Target, alpha-ribazole phosphatase from Bacteroidota (possibly a single domain): MEIHLIRHTAVENPENLCYGFAEMPLRENYVEDCKALDLGEEFDLVISSPSERCCLVGDHFKFDYTTDERLREMNFGSWEMKKWSEIPEKEINPWYQDFVNVKVPDGESLLDMEVRVSEFWKELTRRKDVSKVLIVTHGGVIRLIIRQILQFPLENLFHIQIDYGRKVIIRVSEDHVFIKGMNI

Starting nanobody: QVQLQESGGGLVQAGGSLKLSCTASGLTDDIVSLGWFRQIARKKREFVASINLKSGTTNYLDSVKGRFIISRDDAKNTLYLQMNSLKPEDTAVYYCAARGEFTSWDYILGPFYWGQGTQVTVSS

The two are predicted to dock like this:
């Protein structure tokens, strides 16, 4: 199985709002951003995050995709759509020091997110009926899938950077898993 | 370059007091807050107290609230932590920290600057 993980194209966020589950619009010129993506291949299966910013990428290429809730970006709960600079220090400072285990108020921790992404990844990689898969998702989800393969500590997740509109290519066989490209 | 230097650590009996100082230099306009963190034994650093540089708003770890007082002397570029009613559980290396503005989840690792730390030991 060859799996292509793509991060949606750039969003319009001039105020540096916190967002994950909340909807954030793509840039006005996102059609041009989509044209630059290397998605001209045929895929046996296309699965998207339900977030509009991911679905718009799938819609642009006219993919026959399904959605999976486990592919959403982190649930930032009560922080959603607040400027990062305006989040109370009493809430954000403990989270900075242990973002793996500390839940965002009314949201999830990175560990909670890792659980749902890991369940998705295990289900996908056990399938034997598909050979080439496209996953349209978010930076946090792609990082967590790389972590499933490389097994580094969750605290180190953000040493990996995946730019908007870039992808990771993974090959999965019965005996081996290879990362064939990163941020390409 | 942001540089932070702590002083004022030491050994104190339970119930006693200490005042930590942190001299800050090279603070840029994107620095949002100054604060104190501590590392107890082989645990992760934990937040202790902070002060927002624009609003002056202070925040405290619940377990130190009412015992510890963060303050700042802008003229000396010095941050203080007055620690009162000290308990053996307060024994740690105390770090002065400066935090830059957070702009994206992608850059969660990037906004902190740290001093070298000062040891505080509270004997029972």

Residues are numbered sequentially along each chain, not by an antibody scheme. Every structure and outcome described here was computed, not measured.

The nanobody's CDR3 reached a hydrophobic region of the target formed by M74, F76, W84, W95, F99 and F158, near the basic R7 and R143. CDR2 and the framework lay along a helical stretch carrying the target's E89, N93, Y96 and Q97.

## Mutant 1: N52R, E101D

The binder's N52, in CDR2, only grazed the target's E89, and E101, in CDR3, had no steady partner. With both mutated, predicted affinity was essentially unchanged, and the starting design remained the running best. R52 formed a salt bridge with E89 and a hydrogen bond to the S85 backbone, while D101 brushed W84 and S85. The binder's L109 lost the target's F99, which may have offset any gain.

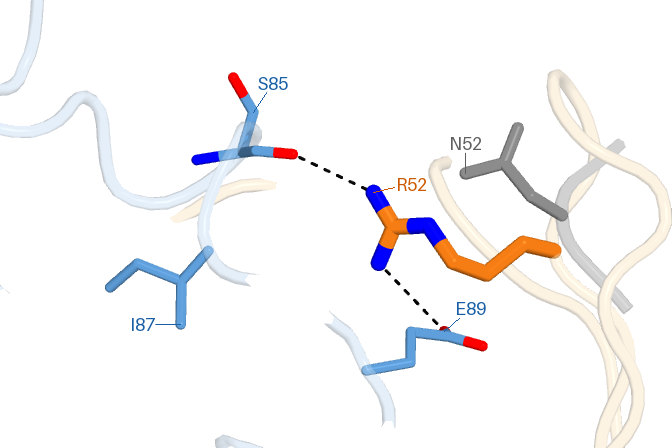
N52R beside the target's S85, I87 and E89, with the old side chain gray, the new one orange and target residues blue. These views use one predicted model apiece and draw its polar contacts as dashes; some don't hold up in repeat predictions, and the text doesn't count them.

## Mutant 2: T103R, W105F

In CDR3, T103 rested on the target's N16, and W105 nestled among E73, M74, F76, W84, W95 and F158. The mutant was level with the running best by the score and was not kept. R103 still met N16, while F105 gave up W84 and W95 but held the rest. A smaller aromatic ring seemed tolerable, at least alongside R103.

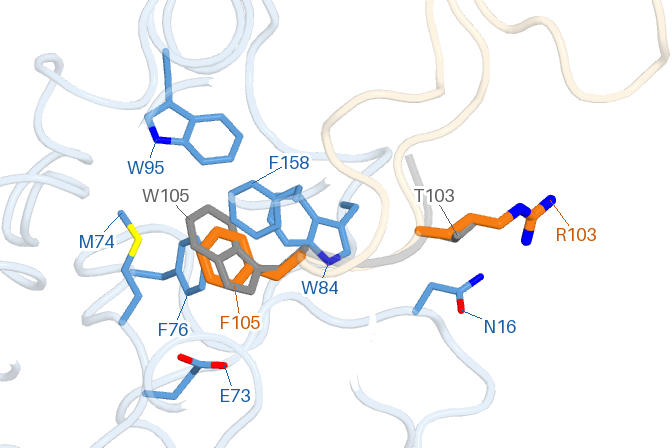
W105F and T103R with the target's N16, E73, M74, F76, W84, W95 and F158.

## Mutant 3: T103P

Proline alone replaced T103, the neighbour of the target's N16. The mutation was predicted to impair binding and was dropped. The complex could not be placed with confidence, leaving no reliable contacts to explain the result.

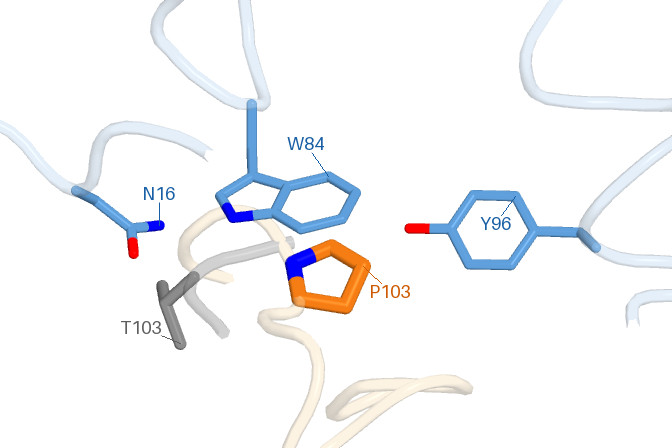
T103P near the target's N16, W84 and Y96.

## Mutant 4: N52R, F102L

N52, at the fringe of the target's E89, was mutated together with F102, which lay against W84, I92 and Y96. The modelled interface improved, making this the running best. R52 again paired with E89, and L102 kept W84 and Y96 while releasing I92. Charge pairing and a smaller hydrophobic side chain could both have helped, though neither was tested alone.

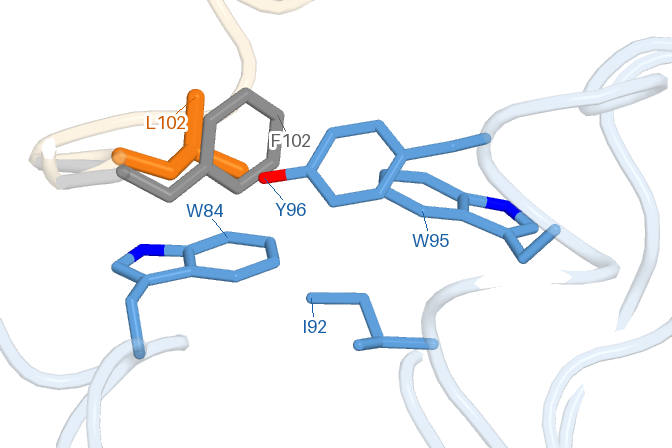
F102L among the target's W84, I92, W95 and Y96.

## Mutant 5: G100R, D106E, P111A

In CDR3, G100 and P111 had no lasting contacts, whereas D106 formed salt bridges with the target's R7 and R143 and a backbone hydrogen bond with Q161. Predicted affinity increased, and all three mutations were carried forward. E106 retained the salt bridges and traded Q161 for packing on F158. A111 settled against Y96, which R100 skimmed. Added packing with the charge pairing intact was a plausible reason, but no single mutation could be credited.

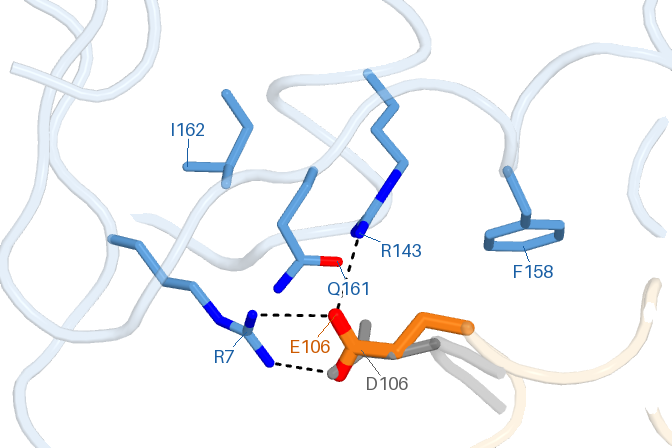
D106E with the target's R7, R143, F158, Q161 and I162.

## Mutant 6: T103P

T103, still against the target's N16, was again changed to proline, now in the revised loop. This mutant was superior by the score and became the running best. P103 touched N16 and W84 only lightly, and the framework's W114 gained the target's Q97. Proline restricts the backbone, so it may have suited this version of the loop and not the one in mutant 3.

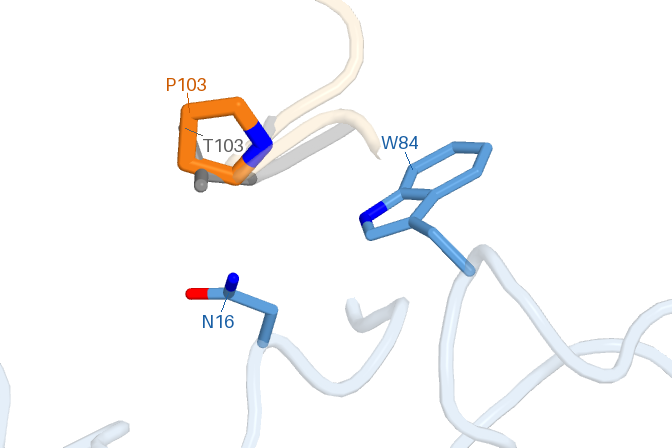
T103P beside the target's N16 and W84.

## Mutant 7: E101D

The binder's E101, by now resting on the target's S85, was shortened to aspartate. The mutation was expected to enhance affinity and was retained. D101 stayed on S85, the binder's W105 picked up M113, and its K65 no longer lay close to the target's like-charged K90. The benefit may have come indirectly, through a small shift in how the nanobody sat.

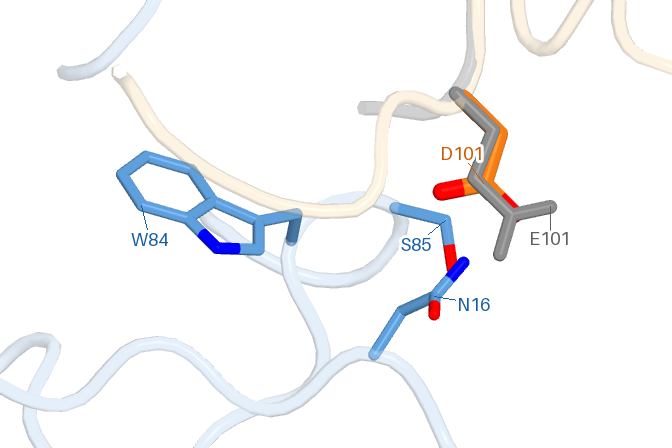
E101D with the target's N16, W84 and S85.

## Mutant 8: F112L

F112, late in CDR3, packed against the target's Y96. With leucine in its place, predicted affinity decreased sharply, and the mutation was discarded. L112 still reached Y96, but the binder's R99 made new contacts with W84, I87 and I92, and S50 lost its hydrogen bond to E89. The aromatic ring probably supported both Y96 and the surrounding loop in a way leucine could not.

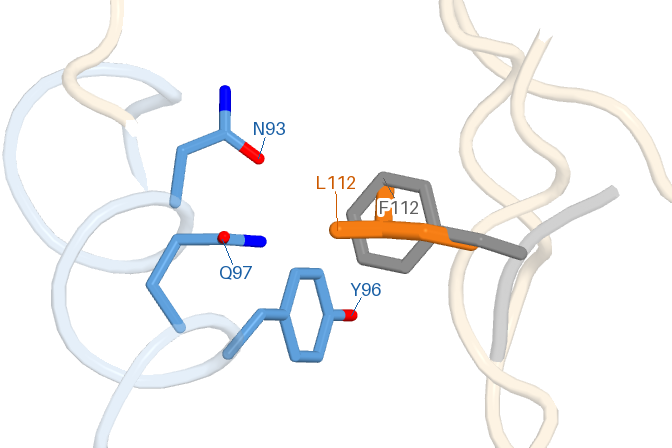
F112L beside the target's N93, Y96 and Q97.

## Mutant 9: S33T, N59F, L102F

S33, in CDR1, hydrogen-bonded to the target's E89, N59 in CDR2 leaned on the same residue, and L102 now merely brushed N16 and W84. The modelled interface deteriorated greatly, so the running best stood. T33 lost the hydrogen bond, F59 set a nonpolar ring against E89, and F102 regained W84 and Y96. The framework's F37 and K44 also lost packing on the target. Poorer polar support for E89 may have contributed.

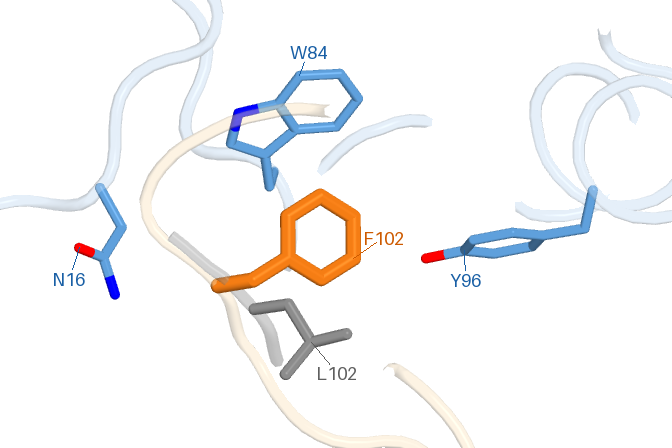
L102F with the target's N16, W84 and Y96.

## Mutant 10: S50A, N59E, G110S

In CDR2, S50 hydrogen-bonded to the target's E89 and N59 packed against it, while G110 in CDR3 had no stable partner. The combination was predicted to improve binding and became the running best. A50 and the framework's F47 packed on E89, and S110 remained free. E59 reached P88 and hydrogen-bonded to the backbone of E89 and K90. Backbone amides at the start of a helix welcome a carboxylate, which could explain an acid sitting so near E89, although its contribution was not isolated.

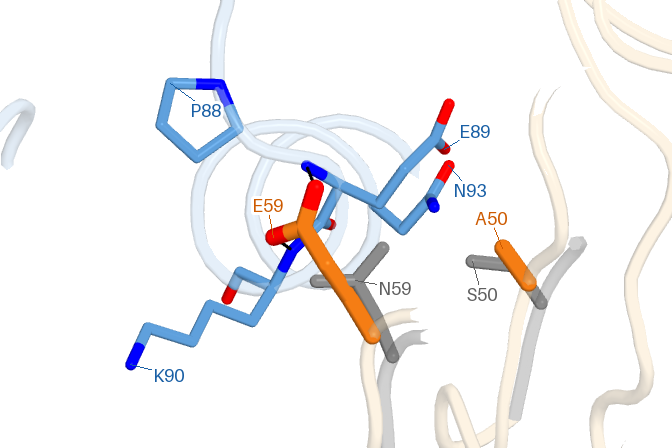
N59E and S50A with the target's P88, E89, K90 and N93.

## Mutant 11: R52Y, E59N, P103E

R52 held the target's E89 by a salt bridge and bonded to the S85 and I87 backbone. E59 gripped the backbone of E89 and K90, and P103 skimmed N13, N16, L17 and W84. The mutant was far inferior by the score and was set aside. Y52 kept the I87 hydrogen bond but no salt bridge, N59 merely packed on E89, and E103 lay on N16. Dismantling the polar network around E89 was the likeliest cost.

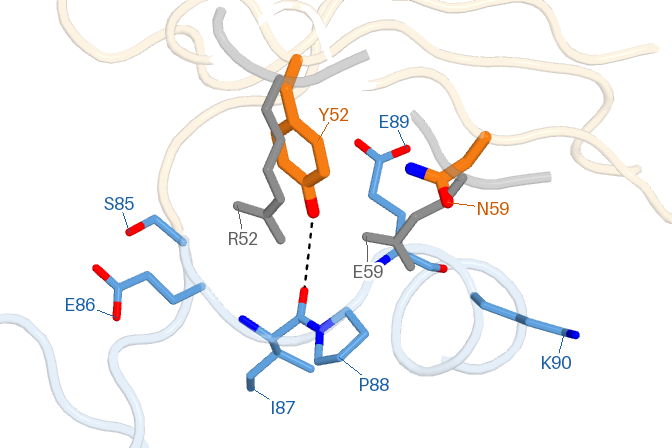
R52Y and E59N along the target's S85, E86, I87, P88, E89 and K90.

## Mutant 12: V32L

V32, in CDR1, lay against the target's S85. Leucine left predicted affinity about where it was and was not adopted. L32 made the same contact, suggesting that the extra bulk found nothing more to fill.

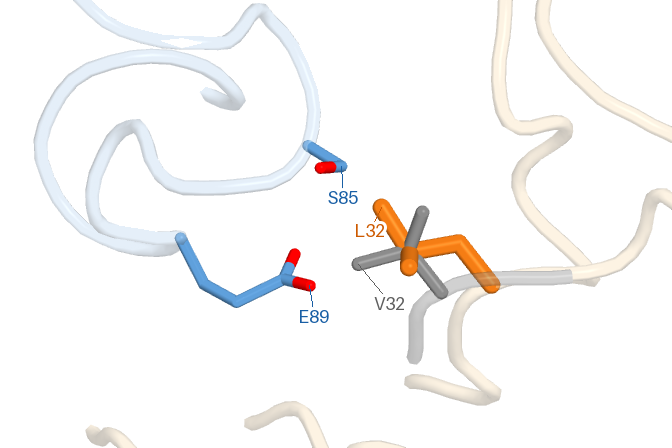
V32L near the target's S85 and E89.

## Mutant 13: S33A, R52M, D101S

S33 and R52 both made polar contacts with the target's E89, while D101 grazed N16, W84 and S85. These mutations were expected to reduce affinity substantially, and none was kept. A33 could not offer the hydrogen bond, M52 packed on E89 without the salt bridge or backbone bonds, and S101 only brushed S85. Nonpolar contact seemed a poor substitute around this carboxylate, though the three effects could not be separated.

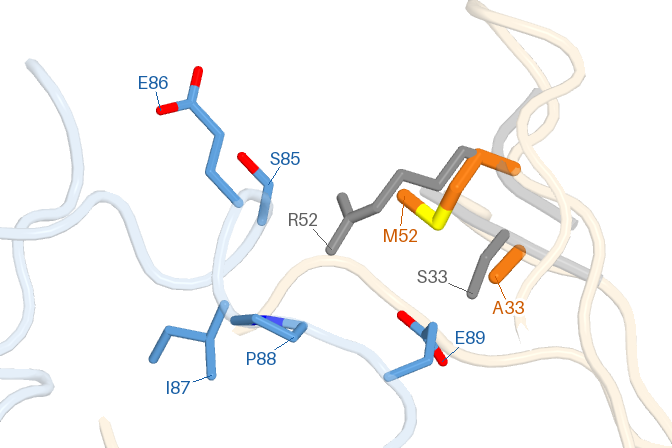
R52M and S33A with the target's S85, E86, I87, P88 and E89.

## Mutant 14: S33P, R99L, S104A

Alongside the hydrogen bond from S33, R99 in CDR3 formed a salt bridge with the target's E89 and packed on Y96. S104 lightly touched W84. Predicted affinity fell steeply, leaving the running best in place. P33 only packed on E89, L99 retained just Y96, and A104 behaved like the serine. Once again E89 had lost polar partners, probably the main penalty.

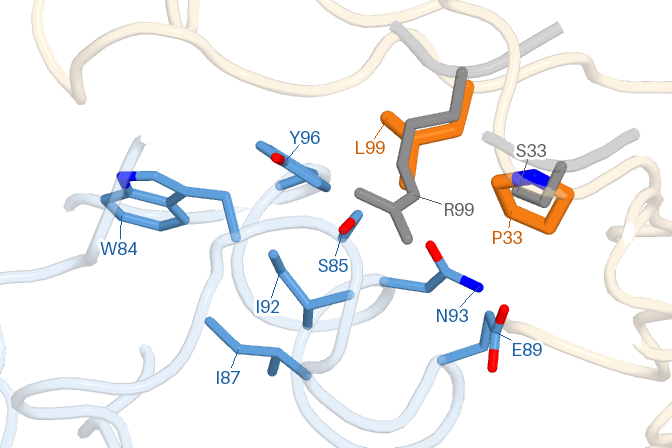
R99L and S33P with target residues including W84, E89, N93 and Y96.

## Mutant 15: P103Q, S104W, E106Y

P103 and S104 made glancing contacts around the target's N16 and W84, whereas E106 paired with R7 and R143 and packed on F158. The modelled interface deteriorated, and the mutant was rejected. Q103 barely met N16, and W104 barely met R7. Y106 hydrogen-bonded to E73 and the G140 backbone and packed on G139, G140, R143 and F158, but these contacts apparently did not repay the lost salt bridges.

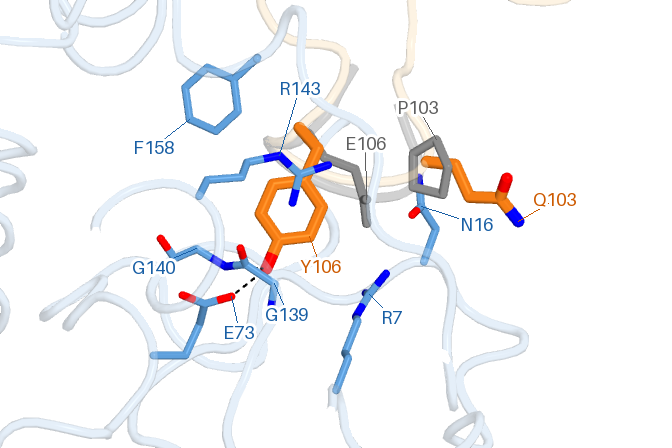
E106Y and P103Q with target residues including R7, N16, E73, G140, R143 and F158.

## Mutant 16: E106W

E106, the partner of the target's R7 and R143, was now mutated alone. Tryptophan was predicted to impair binding and was not retained. W106 packed on R143 and F158 without any salt bridge. Together with mutant 15, this suggested that the basic site preferred a negative charge to aromatic bulk.

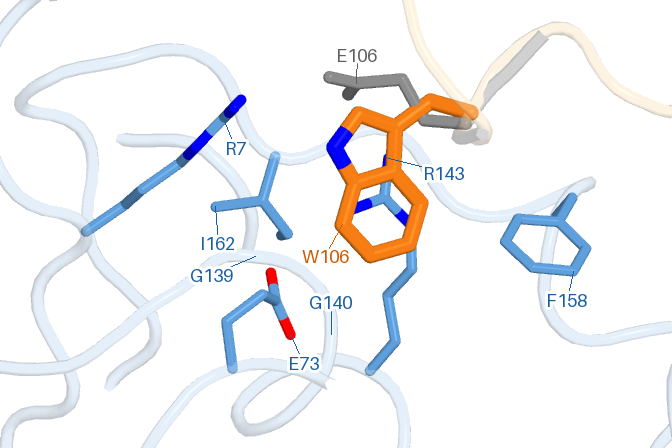
E106W with target residues including R7, E73, R143, F158 and I162.

## The final design

Mutant 10 was the best overall, carrying S50A, N52R, N59E, G100R, E101D, F102L, T103P, D106E, G110S and P111A. It was far superior to the start by the score, and its interface was predicted with confidence.

Final sequence: QVQLQESGGGLVQAGGSLKLSCTASGLTDDIVSLGWFRQIARKKREFVAAIRLKSGTTEYLDSVKGRFIISRDDAKNTLYLQMNSLKPEDTAVYYCAARRDLPSWEYILSAFYWGQGTQVTVSS

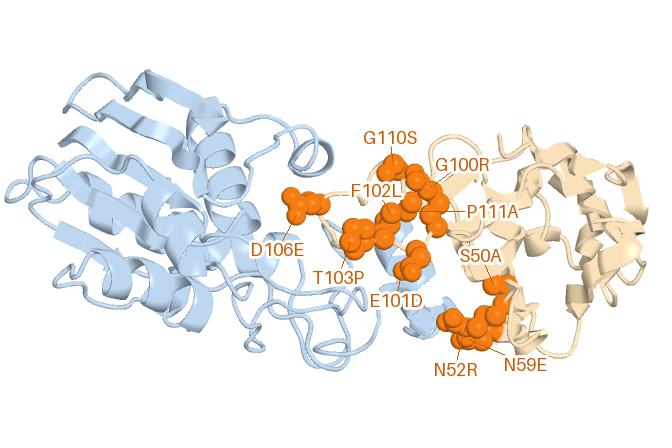
The final complex, with the target pale blue, the binder pale orange and side chains that differ from the start as orange spheres.

## What the target favored

The predictions favored a polar network around the target's E89: arginines at binder positions 52 and 99, serine at 33, and glutamate at 59 to meet the nearby backbone. This evidence came from combined mutations, so it supported the network more firmly than any one member. They also favored an acid at 106, facing R7 and R143, and phenylalanine at 112, against Y96.

The hydrophobic region took an aromatic side chain at binder position 105, supported by I108 and L109, while the framework's F37, F47 and W114 covered the neighbouring helix. Proline at 103 and aspartate at 101 helped in the revised loop, but their value appeared to depend on context.

The changes to avoid, by these predictions, were stripping E89 of its charged and hydrogen-bonding partners, putting an aromatic residue at 106, and replacing the ring at 112 with leucine.